Side-chain preferences of a minibinder against a redoxin domain-containing protein

A helical phenylalanine, flanked in sequence by an arginine and a histidine, is the most distinctive residue of the site considered here. The target is a redoxin domain-containing protein from Nitrospirota, and the binder is a 93-residue minibinder.

Target sequence: MTRSVQLGDERIQLMGQLPCPGDRLTAGFAIPAARLAQEPLRASDLQDGLVVLSTLPNIQKHACLAQIVDLEERSHEQLPGLRIVHVSADHEEHWREVDRFHPNVRAAGYSLCCADEDSRESFVKAFGIGVAGHHQIAHGLFALRDGVFVAVQVPDDQMRPADVKIFLEALLTVEQAERSR

Starting binder sequence: GLLEDLKDLVSYSPESADDPEDLKGWLEYALSAAKEYERQTGDPEGKTFIMVIKNHIKIVSDGDADLADRKRMFKYVHDELYDVYELVKKANQ

Co-folded model of the target and the binder:
């Protein structure tokens, strides 16, 4: 509902609209790989099957790392084989250090900092996570099935990771309902 | 207690990373505070923080961190301790 979020003691404004469950991803982009992937993340990579995308303002901040770790651990237990990708505002150099300093990150990372401006703009608009007046993005969790959003969470408290448990419970509910039809 | 320890921890300057033994000592102090925070709150984020601090201590102890690495390690932990300090301070109002 609101297009602002809490960062510490301040409200910050997010640009654009969050996608809603049922919306189709129509944007085009190519986000450079920063870790464990050979090719850029393209919008076409999100058009087939179930994928969860996490967004992260800065992988060098603990809240971002905690979101990644929590997402990967819970999904391994609850949705084994789930495809997960992480996109951060960081320079790709930050991602290259992950294995040395942050040993529990297993999924591919992608760097918006290294994307061309058109791809960066398209990406942040498509997910509704650009911070007004800055090159920052918000934490978010997004699930897509065959290019259609099925779960979306952008937490109000941006000092903390997204609530992965609630997000995955919502996703499981939607996916179980689809299988029962 | 925890509030006073966090206040002390965040007062350290980046020069604490200059000597690996000083950084290790500070990280061990930070680890103690992170464990107490997790114990008091049950915050799932706290478990991840504890794990990262332990890994930083291992890297420093193994001699695998040059000055740039140590400055980055200090900044990462210090920034999160500040955030935790603010949360604990608000909870004690």
């Amino acid at each position: 509902m609101t297009r602002s979020v809490q960062l510490g003691d301040e409200r910050i404004q997010l640009m654009g609209q969050l996608p809603c469950p049922g919306d189709r991803l129509t944007a085009g982009f190519a986000i450079p790989a920063a870790r464990l992937a050979q090719e850029p993340l393209r919008a076409s990579d999100l058009q087939d099957g179930l994928v969860v995308l996490s967004t992260l303002p800065n992988i060098q901040k603990h809240a971002c790392l905690a979101q990644i770790v929590d997402l990967e651990e819970r999904s391994h237990e609850q949705l084994p084989g789930l495809r997960i990708v992480h996109v951060s505002a960081d320079h790709e150099e930050h991602w290259r250090e992950v294995d040395r300093f942050h040993p529990n990150v297993r999924a591919a990372g992608y760097s918006l900092c290294c994307a061309d401006e058109d791809s960066r703009e398209s990406f942040v608009k498509a997910f509704g996570i650009g911070v007004a007046g800055h090159h920052q993005i918000a934490h978010g969790l997004f699930a897509l099935r065959d290019g259609v959003f099925v779960a979306v969470q952008v937490p109000d408290d941006q000092m903390r990771p997204a609530d992965v448990k609630i997000f995955l419970e919502a996703l499981l509910t939607v996916e179980q309902a689809e299988r029962s039809r | 207690g925890l509030l006073e320890d966090l206040k002390d921890l965040v007062s350290y300057s980046p020069e604490s990373a200059d000597d690996p033994e000083d950084l290790k000592g500070w990280l061990e102090y930070a680890l103690s505070a992170a464990k107490e925070y997790e114990r008091q709150t049950g915050d799932p984020e706290g478990k991840t923080f504890i794990m990262v601090i332990k890994n930083h201590i291992k890297i420093v102890s193994d001699g695998d961190a040059d000055l740039a690495d140590r400055k980055r390690m200090f900044k990462y932990v210090h920034d999160e301790l500040y955030d935790v300090y603010e949360l604990v301070k608000k909870a004690n109002q």

All structures and effects on binding described here are computed, and none is measured. Each round applies substitutions to the working design, the best binder so far, and is judged against it.

Round 1. M73W puts tryptophan in binder helix 5. The starting design has no reliable pose, so Met73 has no assignable partners. Predicted affinity is lower. The variant cannot be placed reliably either, leaving the result unexplained.

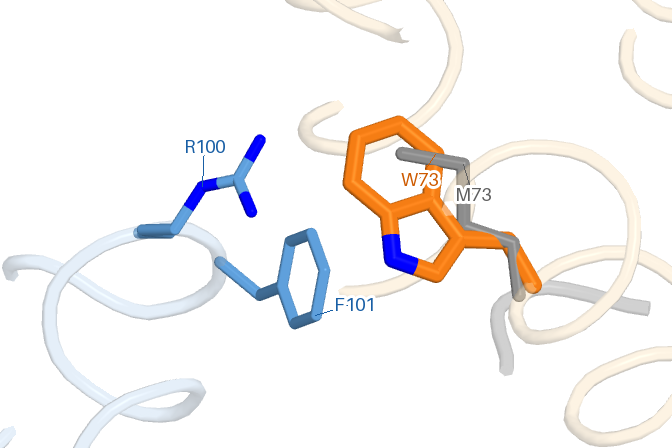
M73W near target Arg100 and Phe101, with the old side chain gray, the new one orange and target residues blue. In every panel, a dashed line is a polar contact in that particular model; a bond that most other predictions lack is treated as absent in the text.

Round 2. H56M replaces a histidine in binder helix 4, its contacts unknown, with flexible, nonpolar methionine. The variant is a poorer predicted binder. Its pose remains uncertain, but hydrophobicity alone seems insufficient here.

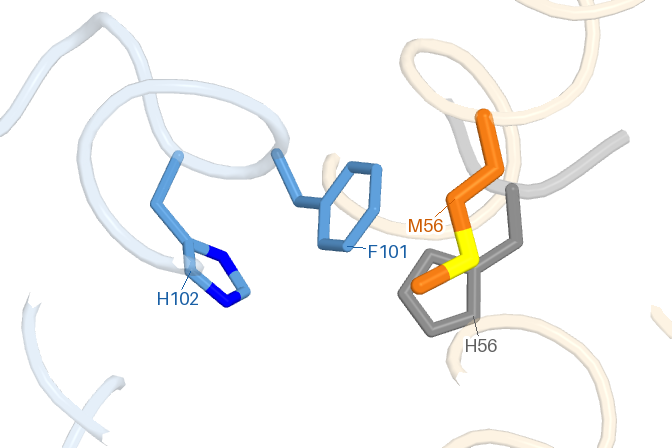
H56M beside target Phe101 and His102.

Round 3. D69G removes an acidic side chain with no established partner from binder helix 5. Predicted affinity is lower, and the pose is unresolved. Glycine may destabilize the helix, or the carboxylate may be missed.

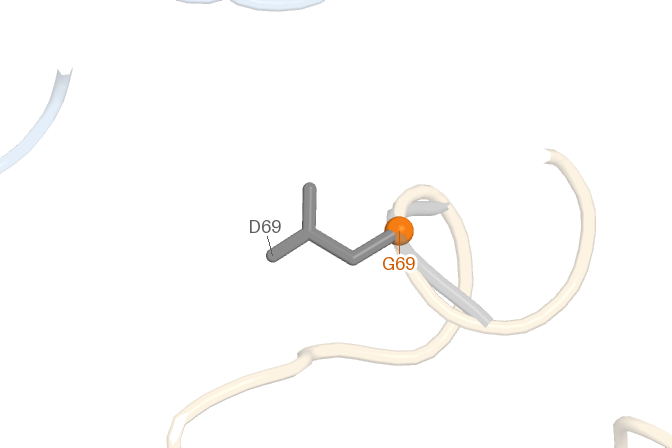
D69G, with the old binder laid onto the new pose and no target residue near enough to draw.

Round 4. H56N exchanges the binder's histidine ring, still without defined contacts, for a smaller amide. This gives a poorer predicted binder with no dependable pose. Asparagine and methionine both lack a ring, which may matter.

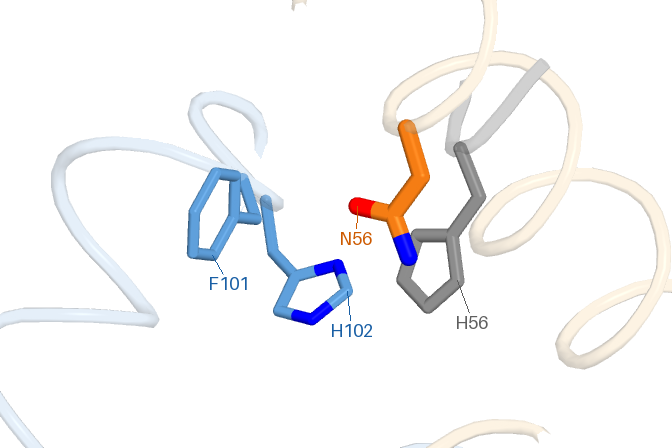
H56N with target Phe101 and His102.

Round 5. D69M substitutes methionine for binder Asp69, whose partners are undetermined. Predicted affinity comes out lower, and placement stays doubtful. Methionine suits helices, so helix stability alone is unlikely to explain the preference for aspartate.

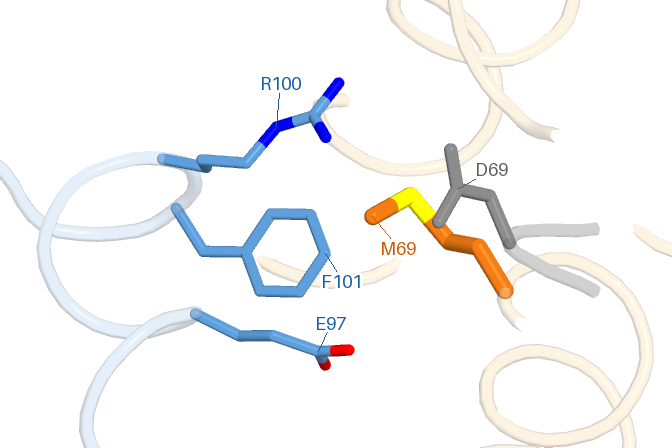
D69M near target Glu97, Arg100 and Phe101.

Round 6. D69L puts branched, nonpolar leucine in place of the same aspartate. The result is a poorer predicted binder, again without a trustworthy pose. All three replacements remove a negative charge, suggesting that the charge is useful.

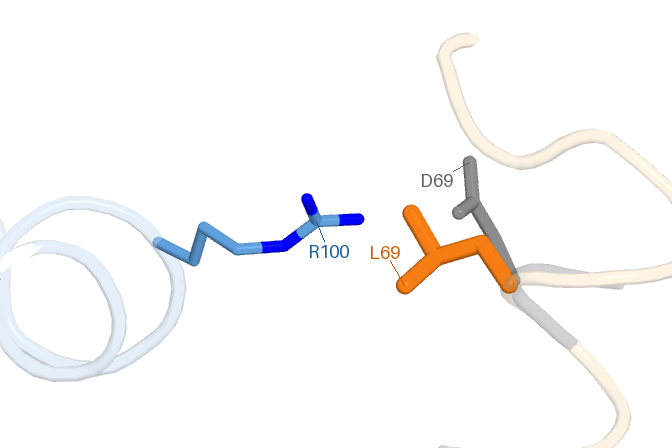
D69L near target Arg100, with the old binder superimposed on the new pose.

Round 7. E45K reverses a charge and M51F adds a ring in binder helix 4, where neither original residue has known contacts. Predicted affinity is lower for the pair. The geometry is uncertain, and the two effects cannot be separated.

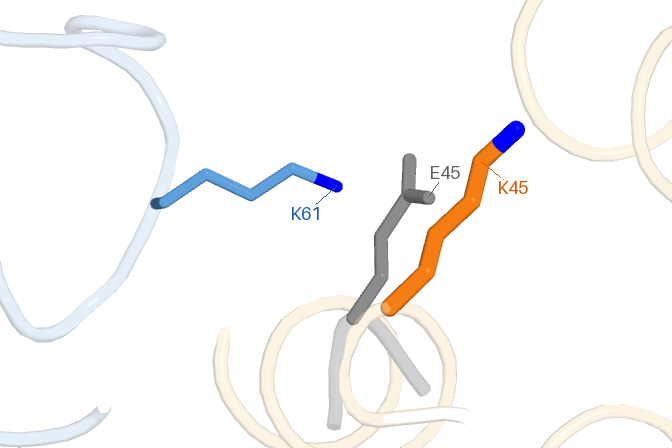
E45K near target Lys61, with the old binder overlaid on the new pose.

Round 8. N55Y replaces a small amide in binder helix 4, also without assigned partners, with bulky tyrosine. The variant is a poorer predicted binder. No reliable interface emerges to explain why, and the starting sequence remains the working design.

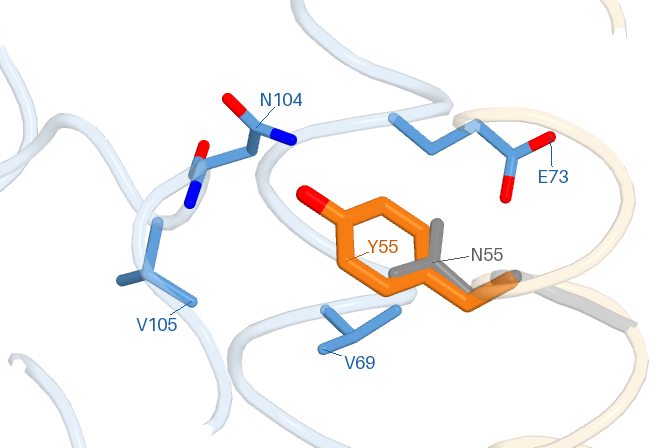
N55Y among target Val69, Glu73, Asn104 and Val105, with the old binder laid onto the new pose.

Round 9. H56F substitutes phenylalanine for binder His56, whose contacts are undefined. Predicted affinity is much higher, and this becomes the working design. The complex now has a credible pose, with Phe56 against target Phe101 and His102. Since methionine and asparagine do not help, a nonpolar aromatic ring probably fits these two target rings particularly well.

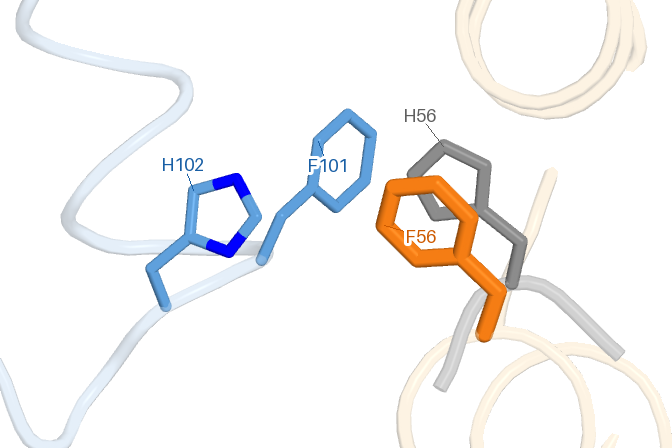
H56F beside target Phe101 and His102.

Round 10. F49L shrinks a binder helix 4 residue that rests against target His62. The variant is a better predicted binder and is carried forward. Leu49 keeps that contact, while binder Lys47 gains a salt bridge to target Glu73 and binder Thr48 meets target Leu65. Binder Arg72 leaves target Phe101. The smaller side chain may let the helix settle more favorably.

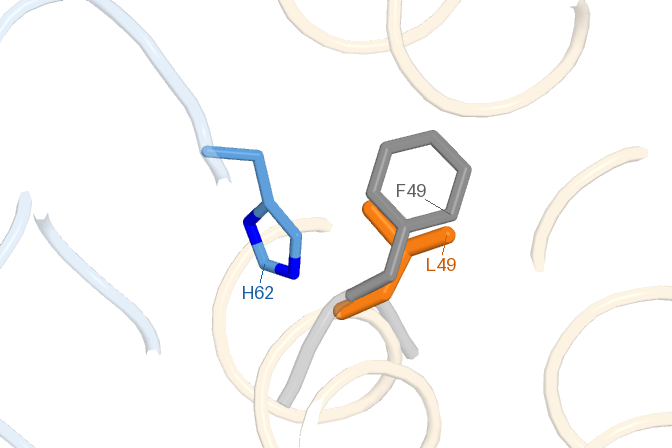
F49L next to target His62.

Round 11. F56H restores histidine where binder Phe56 lies against target Phe101 and His102. Predicted affinity is far lower, so phenylalanine stays. His56 only grazes Phe101, and binder Arg72 approaches the similarly charged target Arg100. Lost ring packing and added repulsion plausibly account for the drop in this background.

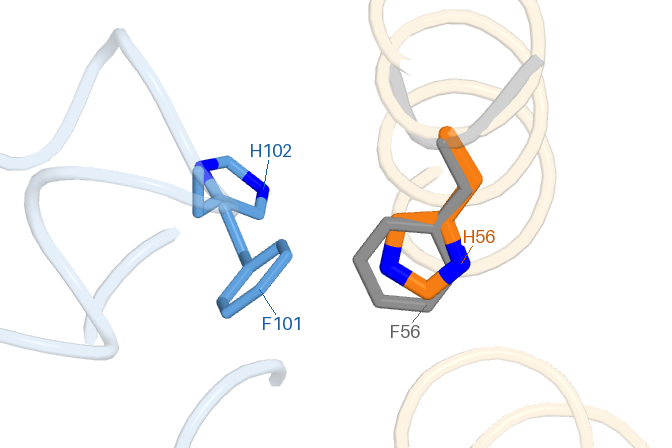
F56H with target Phe101 and His102.

Round 12. E45M replaces binder Glu45, which forms a salt bridge with target Arg160, touches Ala66 and Pro161, and hydrogen-bonds through its backbone to His62. The result is a better predicted binder and the new working design. Met45 retains the backbone bond and packs against target His62, Ala63, Arg160 and Pro161, although binder Tyr76 loses target Gln60. Nonpolar packing here appears to be worth more than the ion pair, perhaps because shielding a carboxylate from water is costly.

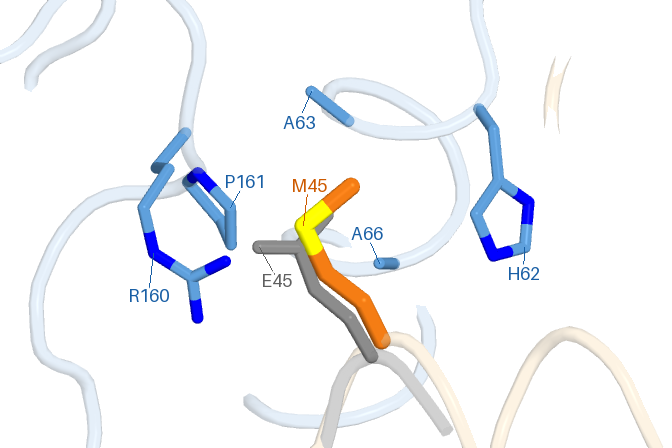
E45M among target His62, Ala63, Ala66, Arg160 and Pro161.

Round 13. F56H is combined with E80A. Binder Phe56 contacts target Phe101 and His102, while Glu80, in binder helix 5, touches target His62. Predicted affinity is higher, and both substitutions are kept. His56 packs against Phe101 alone, and Ala80 still meets His62. Binder Arg72 and Tyr76 gain packing with target Gln60, while binder Met45 leaves target Arg160. Trimming Glu80 may let helix 5 sit better, but E80A is not tested alone and Met45 has arrived since round 11, so neither substitution can be credited separately.

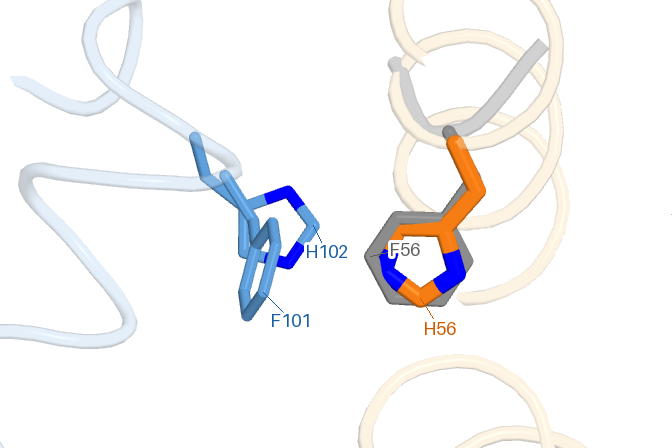
F56H beside target Phe101 and His102.

Round 14. D43E lengthens a binder loop residue salt-bridged to target Arg160, and L49H makes a neighbor of target His62 polar. The variant is a much poorer predicted binder and is set aside. It has no reliable pose. Altered salt-bridge geometry, loss of nonpolar packing, or both could be responsible.

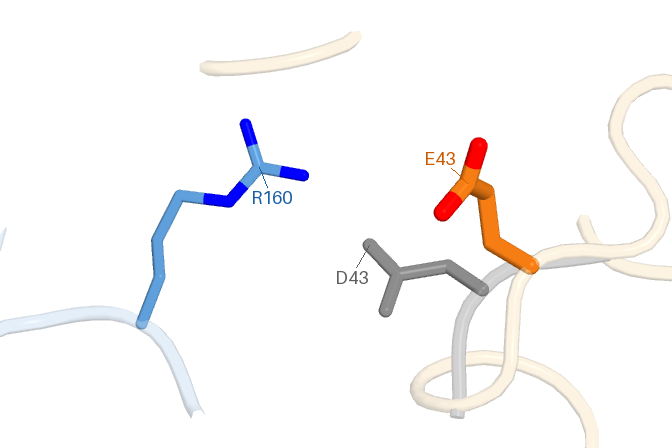
D43E near target Arg160.

Round 15. P44Y and M45N alter adjacent binder residues. Pro44 touches target Asp70, and Met45 lies against target His62, Ala63 and Pro161. Predicted affinity is far lower, and neither is retained. Tyr44 keeps the Asp70 contact and hydrogen-bonds to target Glu73, while Asn45 adds a hydrogen bond to His62 but lacks methionine's packing. Binder Thr48 and Met51 lose target Leu65 and Val105, respectively. New polar contacts, including a salt bridge from binder Asp79 to target Lys61, apparently cannot replace the nonpolar ones, though each substitution's share is unknown.

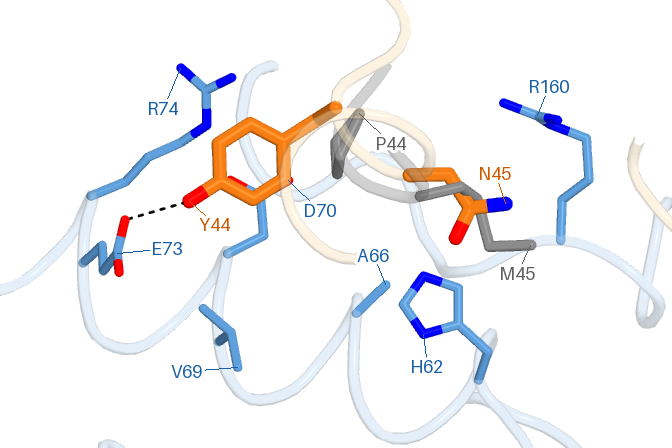
P44Y and M45N with target residues including His62, Asp70, Glu73 and Arg160.

Round 16. I59M unbranches a binder helix 4 side chain that leans on target Phe101. Predicted affinity is essentially unchanged, and the working design keeps isoleucine. Met59 makes the same contact, suggesting that either nonpolar residue serves. Elsewhere, gains and losses seem to balance: binder Asp64 gains a salt bridge to target Arg100, binder Met51 leaves target Val105, and binder Asn55 trades hydrogen bonds with target His102 and Asn104 for one to the Phe101 backbone.

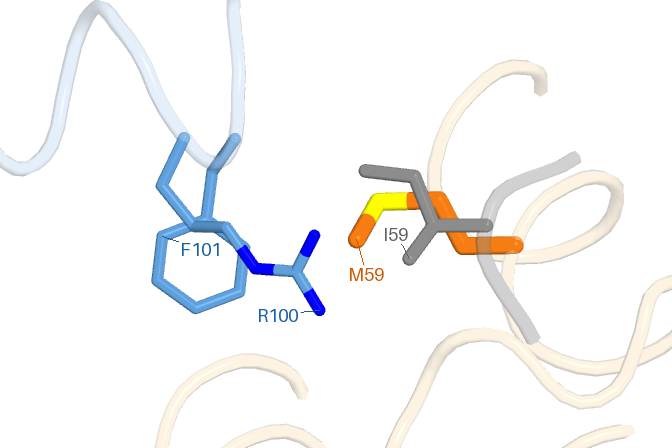
I59M near target Arg100 and Phe101.

Round 17. M45R introduces a positive charge where binder Met45 meets target His62, Ala63 and Pro161. This makes a far poorer predicted binder, so methionine remains. Arg45 still reaches His62 and Pro161 and hydrogen-bonds to the backbone of target Met159. However, it lies against target Arg160, which loses its salt bridge with binder Asp43. Repulsion and the broken ion pair are the likely costs.

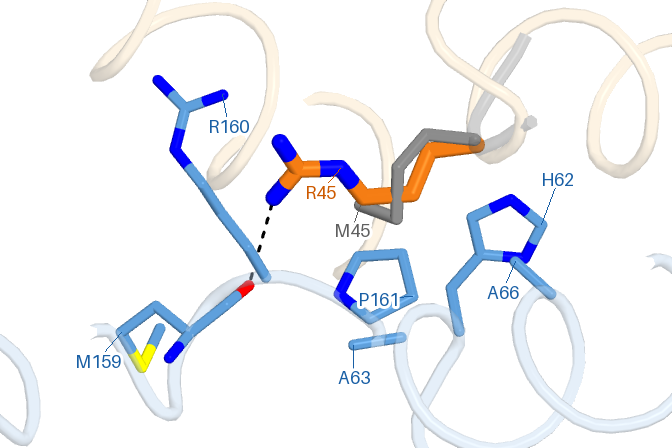
M45R among target His62, Ala63, Ala66, Met159, Arg160 and Pro161.

Round 18. V52Y enlarges a binder helix 4 residue that sits against target His102. Predicted affinity is much lower, and valine is retained. Tyr52 reaches both Phe101 and His102, but binder Arg72 moves close to target Arg100. Binder Met51 and Asn55 lose the same contacts as in round 16, so those losses alone are an unlikely explanation. The large ring may shift the binder and bring the like charges together.

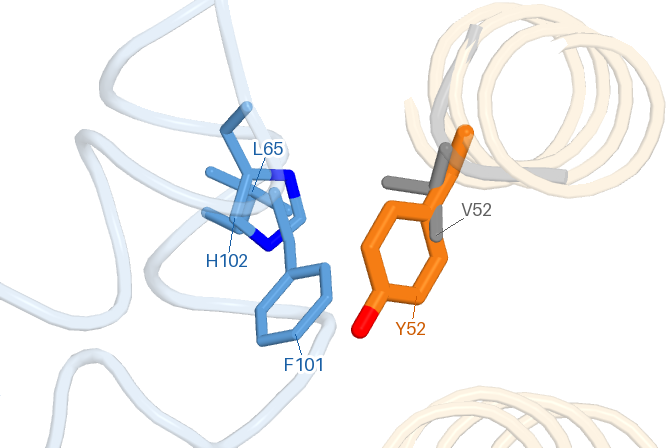
V52Y beside target Leu65, Phe101 and His102.

The best design overall is that of round 13. It differs from the start by E45M, F49L and E80A, with position 56 returned to histidine. Its predicted affinity is far higher than that of the starting design, and its interface is modelled with confidence.

Final binder sequence: GLLEDLKDLVSYSPESADDPEDLKGWLEYALSAAKEYERQTGDPMGKTLIMVIKNHIKIVSDGDADLADRKRMFKYVHDALYDVYELVKKANQ

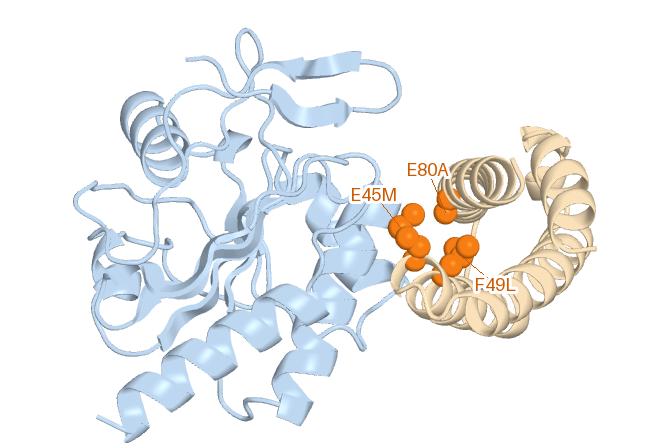
The final complex, with the target pale blue, the binder pale orange and side chains that differ from the start as orange spheres.

The predictions favor a binder whose helices 4 and 5 cover two target patches, one around His62 and one around Phe101 and His102. At the first, they prefer nonpolar side chains of moderate size: methionine at binder position 45, reaching target Ala63 and Pro161, and leucine at 49. Binder Thr48, Tyr76 and Ala80 also contact His62, although their individual contributions are untested.

At the second patch, the predictions favor compact valine over tyrosine at binder position 52 and accept isoleucine or methionine at 59. Phenylalanine is strongly preferred at 56 when that position alone changes, yet histidine serves alongside Met45 and Ala80. Binder Met73 completes the packing around target Phe101.

Polar partners surround these patches in the final model. Binder Asp43, Lys47, Asp69 and Arg72 pair with target Arg160, Glu73, Arg100 and Glu97, respectively, and binder Asn55 hydrogen-bonds to target His102 and Asn104. In the binder, the predictions disfavor a positive charge at 45, loss of the acid at 69, methionine or asparagine at 56, and bulky rings at 52, 55 or 73. The evidence at 55, 69 and 73, and for those two residues at 56, comes from variants without reliable poses, so its structural basis is less certain.